Reading a minibinder's interface with a putative RNA ligase/cyclic nucleotide phosphodiesterase from Rosa

The starting design is a 71-residue minibinder that rests two helices against its target, a putative RNA ligase/cyclic nucleotide phosphodiesterase from Rosa. All structures and changes in binding described here are computed, and none is measured.

Target sequence: MPSQEQEALEAFKDAQEMHMYAVWALPPTHVLPRIKTVMEGLRAEFGGPEIEPHITVLGSMLRTEEDTIQQFKDACNIITRFECNVDLIETSRFFYQCLWGEIGRFVRIFEHTFPCCPHLSLLYGYLTDEEKKRAKEKVTTIDEGFASLSFDVTRFVLCKMNIQDKSQHSWEKILAIDLQP

Starting binder: MNERFIQLYLRAQKIYEYLSKHGDKALEKFKKRWQYLMYEFFDDDGELSEKPYDEFESMLKEYEKIIKKEQ

Computed backbone of the complex, before any changes:
Amino acid sequence: MPSQEQEALEAFKDAQEMHMYAVWALPPTHVLPRIKTVMEGLRAEFGGPEIEPHITVLGSMLRTEEDTIQQFKDACNIITRFECNVDLIETSRFFYQCLWGEIGRFVRIFEHTFPCCPHLSLLYGYLTDEEKKRAKEKVTTIDEGFASLSFDVTRFVLCKMNIQDKSQHSWEKILAIDLQP
Amino acid sequence: MNERFIQLYLRAQKIYEYLSKHGDKALEKFKKRWQYLMYEFFDDDGELSEKPYDEFESMLKEYEKIIKKEQ
Repeated sequence: MPSQEQEALEAFKDAQEMHMYAVWALPPTHVLPRIKTVMEGLRAEFGGPEIEPHITVLGSMLRTEEDTIQQFKDACNIITRFECNVDLIETSRFFYQCLWGEIGRFVRIFEHTFPCCPHLSLLYGYLTDEEKKRAKEKVTTIDEGFASLSFDVTRFVLCKMNIQDKSQHSWEKILAIDLQP
Repeated sequence: MNERFIQLYLRAQKIYEYLSKHGDKALEKFKKRWQYLMYEFFDDDGELSEKPYDEFESMLKEYEKIIKKEQ
């Protein structure tokens, strides 16, 4: 009994050095004003915290920082720049998945760590079903072609998240890497 | 990040790795259920309720039982 409890205790102590990380893909600078315009219009009607525009490539990675940085560098070293697009505007009941764009033509890069579909969050918050319908319509009203927006991905960012901080002020960008040409 | 959450997450990771490696047809359902639970945990406003943890553990035990039968 003590050896199994001892092993569990030591695994727990190691796990105390684990934190939650995400990998972001950054839209290119020339696309940012268009994305920000949609986000600002949504917040003006529905509220919620400001979001720095990004594609969540992987979220909810529980790891040590040292392992995460190494895996991030290794993965980014073998990925070439690629084009992606917004496909669909979706909603859910969850705060961080309130209103978001599905992202098509995205490369797979972090196998077996956490199943995540690449997405571009447009609004954080809690909306009623009626508000969700209006929010989806408002994206098109603000920018008719937004659900077909296409751009190159050239930079990934490793972020350390504090999920309990819904303002995102304590979230920390650890490392940014430009992808291979 | 509390101790119970970390242990549940590591158990989920072991299940995911097993199902992925063996090409198990349960993989896609497990992925969706695990993702949904993570979204629930991310919605927690700092209140420590046992219900989300109990739901997570219940799902893990279900899949751990399935994996044990296959061995």

On the binder's first helix, Phe5 lies against target Met20, Tyr9 hydrogen-bonds to the backbone of target Ser60 and Leu62, and Tyr16 meets target His112 and Pro115. The second helix runs from target Phe114 and Pro115 to the loop carrying Arg93 and Phe94. Each step makes one substitution in the binder and compares it with the template, the best design so far.

Step 1. True or false: Glu3Phe, in the first helix, boosts predicted affinity.

Result: False; predicted affinity falls. Glu3 has no steady contact with the target, and with phenylalanine the complex has no reliable pose. The contacts do not explain why.

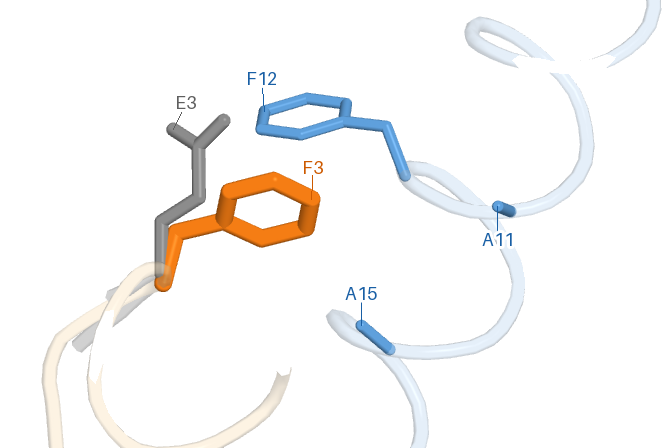
Glu3Phe near target Ala11, Phe12 and Ala15, with the old side chain gray, the new one orange and target residues blue. Here and below, any dashes link polar atoms that lie close in one sampled model; only those that persist from model to model count as bonds in the text.

Step 2. If Phe5Trp is the only difference from the template, does predicted binding stay the same?

Result: No, it decreases. Phe5 rests on target Met20, while the tryptophan variant cannot be placed with confidence. The larger ring may not fit this nonpolar contact.

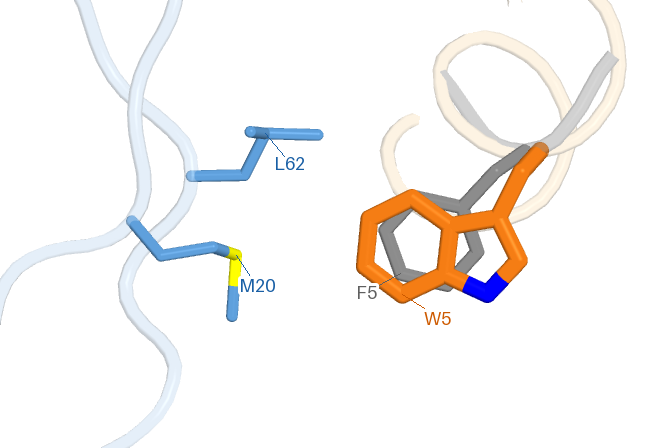
Phe5Trp beside target Met20 and Leu62.

Step 3. Is Asp45Glu, in the loop after the second helix, a substitution to regret?

Result: Not really; predicted binding is about the same. Asp45 forms a salt bridge with target Lys166, and the longer glutamate pairs with target Arg93 instead. One charge pair seems as good as the other, and the template stays.

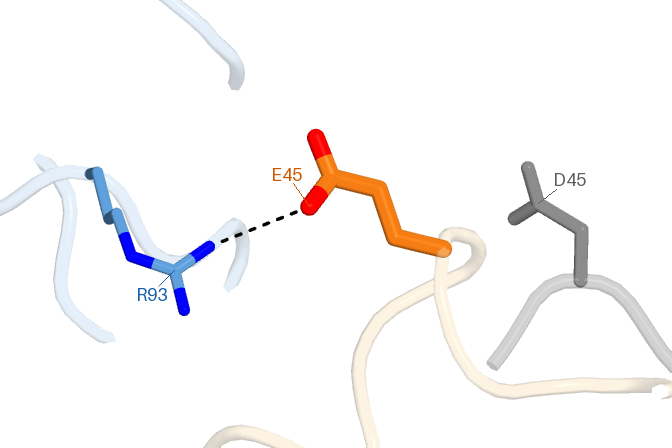
Asp45Glu with target Arg93, the old binder laid onto the new pose.

Step 4. Is Ser20Tyr, in the first helix, harmful or helpful to the modelled complex?

Result: Helpful, by a large margin. Ser20 only grazes target His112, whereas tyrosine lies against both Glu111 and His112. Binder Trp34 loses target Phe114, but binder Glu17 reaches target Thr113, and binder Tyr16 and Lys31 gain hydrogen bonds to the backbone of target Phe114 and Cys116, respectively. The ring probably fills a gap and settles the binder against this loop. This design becomes the template.

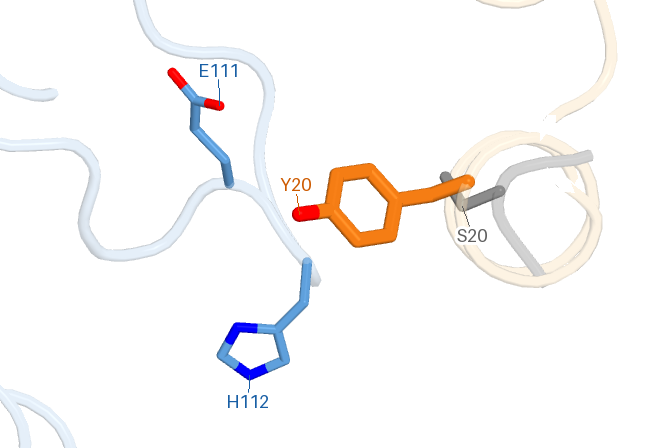
Ser20Tyr beside target Glu111 and His112.

Step 5. How does Gln13Leu, in the first helix, change the predicted interaction?

Result: It weakens it greatly. Gln13 touches target Thr113, and leucine finds no lasting partner. Binder Glu17 also leaves Thr113, and binder Tyr16 loses its bond to target Phe114. A polar amide seems to suit this stretch of loop better than a branched hydrocarbon.

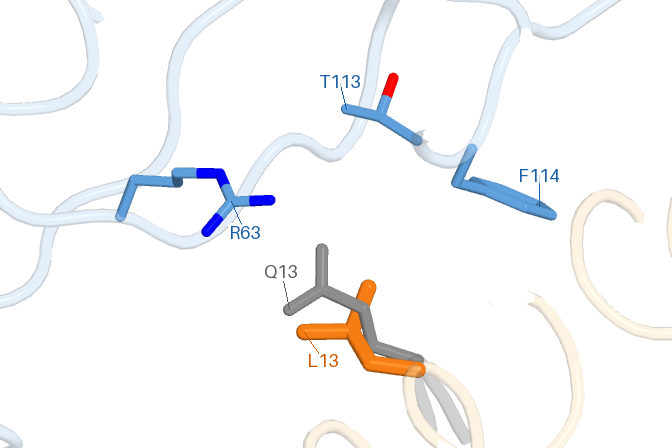
Gln13Leu near target Arg63, Thr113 and Phe114.

Step 6. True or false: Glu17Leu, one helical turn along, raises predicted affinity.

Result: False; predicted affinity drops sharply. Glu17 sits against target Thr113, but leucine merely brushes His112. The bonds from binder Tyr16 and Lys31 to the target backbone disappear. Threonine's hydroxyl may favor a polar neighbor here.

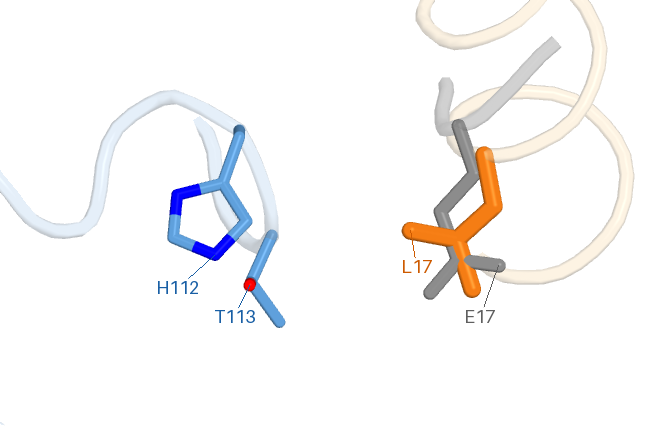
Glu17Leu near target His112 and Thr113.

Step 7. With Tyr9Asn as the only change, in the first helix, does predicted binding hold steady?

Result: No, it decreases greatly. Tyr9 both covers target Ser60 and Leu62 and hydrogen-bonds to their backbone. With asparagine, no dependable pose emerges. Although polar, it is probably too short to reach that backbone, and it offers little surface to Leu62.

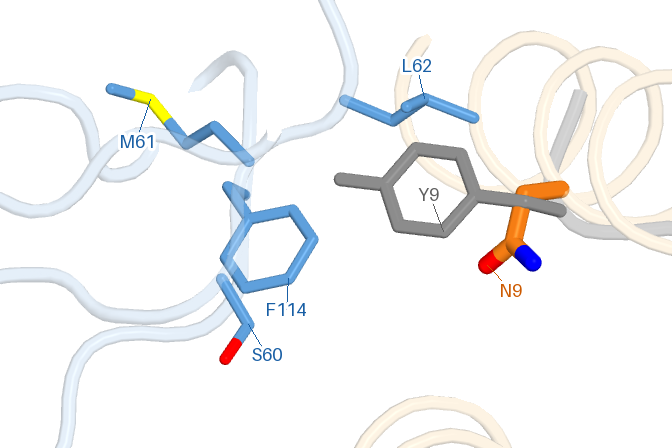
Tyr9Asn near target Ser60, Met61, Leu62 and Phe114.

Step 8. Is Tyr20Thr a substitution to regret?

Result: Probably; predicted binding gets much worse. Threonine gives up the ring's contacts with target Glu111 and His112. The backbone bonds gained in step 4 vanish, and binder Trp34 returns to target Phe114. Serine and threonine both have hydroxyls, so tyrosine's advantage likely lies in its reach and broad ring.

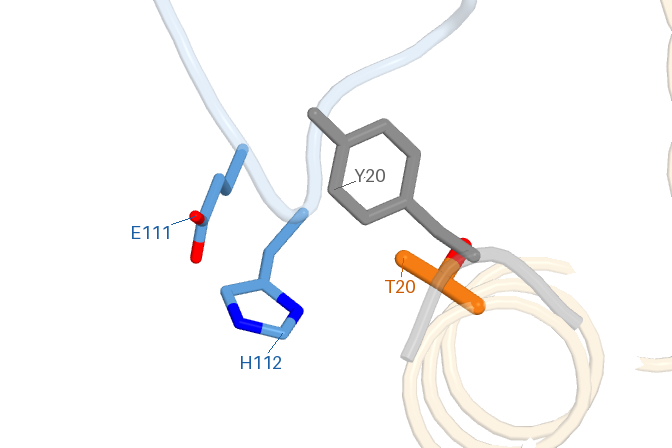
Tyr20Thr beside target Glu111 and His112.

Step 9. Does Trp34Phe, in the second helix, harm or help the modelled complex?

Result: It harms it. Either ring rests on target Pro115, but farther along, binder Phe41 loses target Ile163 and the backbone of binder Phe42 loses its bond to target Lys166. Tryptophan's bulk may help position the whole helix.

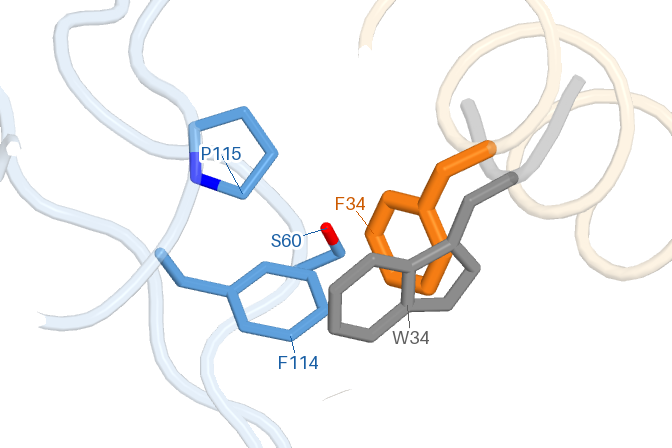
Trp34Phe near target Ser60, Phe114 and Pro115.

Step 10. What does Tyr16Phe, in the first helix, do to the predicted interaction?

Result: It weakens it greatly. Tyr16 spans the target loop from Glu111 to Pro115 and hydrogen-bonds to the backbone of Glu111 and Phe114. Phenylalanine makes neither bond and touches only His112 and Thr113. Since the two differ only by a hydroxyl, that group appears to fasten the ring to the loop.

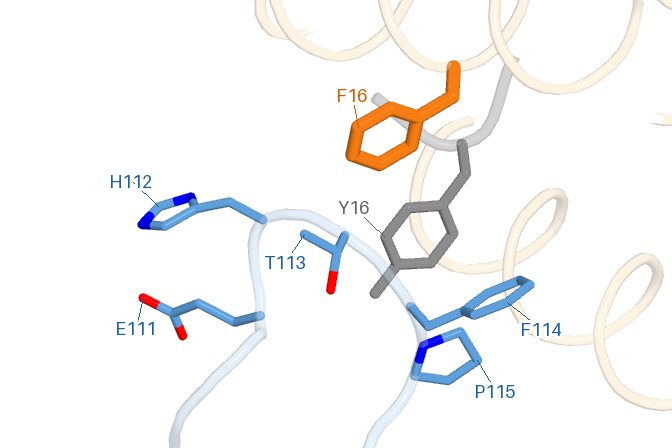
Tyr16Phe along the target loop from Glu111 to Pro115.

Step 11. True or false: Tyr36Met, in the second helix, boosts predicted affinity.

Result: False; predicted affinity stays about level. Methionine keeps the contact with target Phe94 but drops tyrosine's hydrogen bond to target Arg93. That bond seems dispensable, as exposed hydrogen bonds that compete with water often are. The template keeps Tyr36.

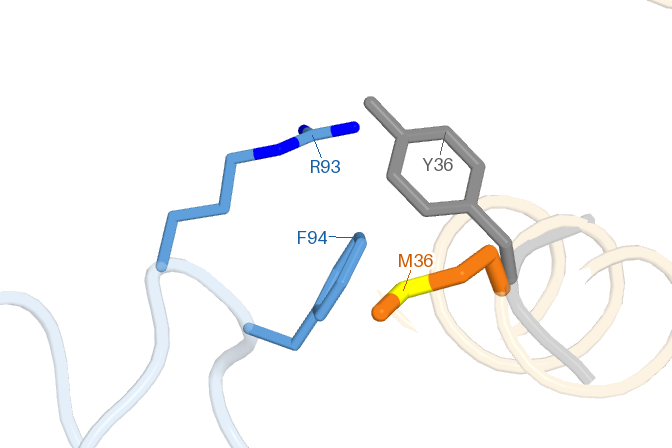
Tyr36Met beside target Arg93 and Phe94.

Step 12. If Glu3Met is the sole difference from the template, does predicted binding remain the same?

Result: No, it falls a long way. In this template Glu3 just skims target Ala15, while methionine settles against Phe12 and Ala15. However, binder Tyr16 and Lys31 lose their bonds to target Phe114 and Cys116, and Lys31 comes close to target Arg108, another positive charge. A nonpolar residue here may draw the binder out of position, which could also account for step 1.

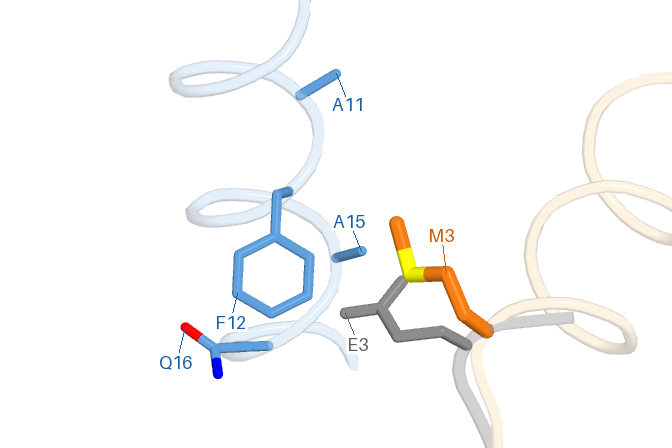
Glu3Met near target Ala11, Phe12, Ala15 and Gln16.

Step 13. Is there cause to regret Asp45Met?

Result: Not really; predicted binding is roughly unchanged. Methionine lies against target Gln164 and Lys166, giving up aspartate's backbone hydrogen bond to the first and salt bridge to the second. With step 3, this suggests a tolerant position where charge is optional. The template keeps Asp45.

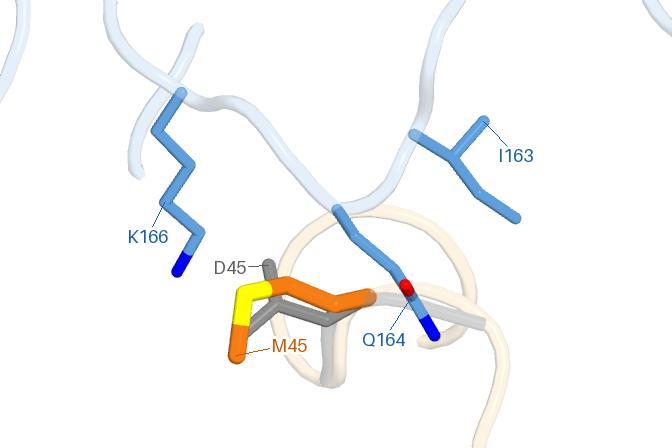
Asp45Met near target Ile163, Gln164 and Lys166.

Step 14. Is Phe42Leu, in the second helix, harmful or helpful to the modelled complex?

Result: Helpful. Leucine lets go of target Met20, Gly59 and Ser60, but keeps the nonpolar contacts with Tyr96, Met161 and Ile163 and the backbone bond to Lys166. Across the interface, binder Gln13 gains a hydrogen bond to the backbone of target Thr113, and binder Glu17 also bonds to that residue. Binder Tyr36 loses its bond to target Arg93. The smaller side chain may let the binder seat more comfortably. This design becomes the template.

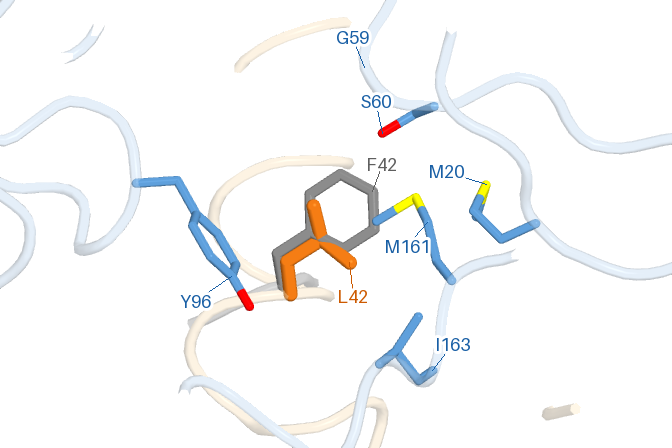
Phe42Leu among target Met20, Gly59, Ser60, Tyr96, Met161 and Ile163.

Step 15. How does Tyr16Arg change the predicted interaction?

Result: It weakens it greatly. Arginine trades tyrosine's broad contact and its bonds to target Glu111 and Phe114 for bonds to the backbone of His112 and Thr113, and it brings a positive charge near target Arg63. Binder Gln13 loses its bond to Thr113. Together with step 10, this suggests that neither a ring nor hydrogen bonding alone is enough here.

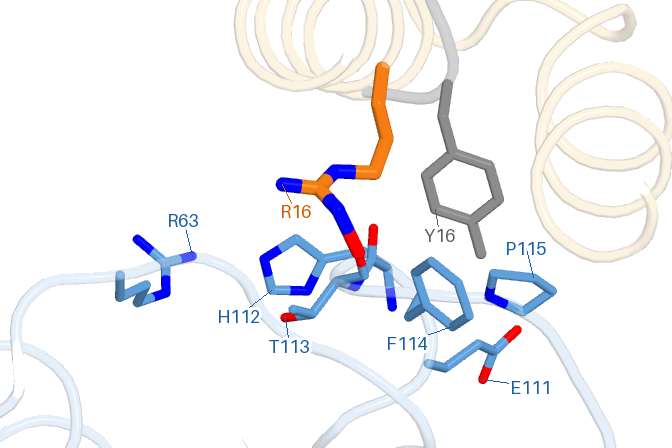
Tyr16Arg near target Arg63 and the loop from Glu111 to Pro115.

The best design carries Ser20Tyr and Phe42Leu. It is predicted to bind far better than the starting design, with a confidently modelled interface.

Final binder: MNERFIQLYLRAQKIYEYLYKHGDKALEKFKKRWQYLMYEFLDDDGELSEKPYDEFESMLKEYEKIIKKEQ

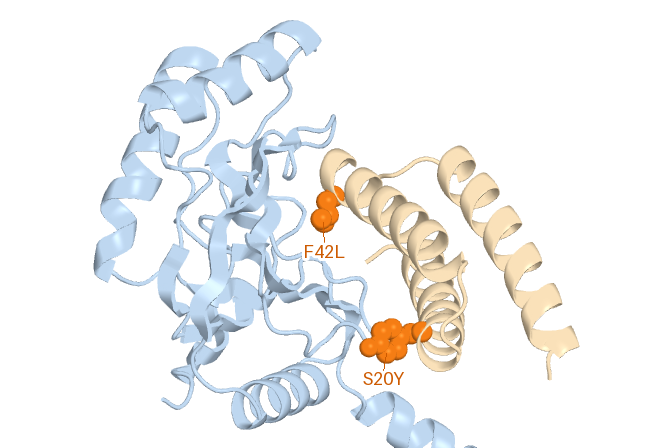
The final complex, with the target pale blue, the binder pale orange, and the Ser20Tyr and Phe42Leu side chains as orange spheres.

The predictions favor a binder that holds the target loop from Glu111 to Cys116 with both rings and hydrogen bonds. That means tyrosine at binder positions 16 and 20, polar Gln13 and Glu17 beside target Thr113, and bulky Trp34 on target Pro115. They also favor binder Tyr9 at the backbone of target Ser60 and Leu62, binder Phe5 on target Met20, and leucine over phenylalanine at position 42, against target Tyr96, Met161 and Ile163. Binder positions 36 and 45 tolerate the alternatives tried.

The changes to avoid, by these predictions, are short side chains at binder positions 9 and 20, leucine at 13 or 17, a larger ring at 5 and a smaller one at 34. So are losing the hydroxyl or adding a positive charge at 16, and putting a large nonpolar residue at 3, even one that adds contact.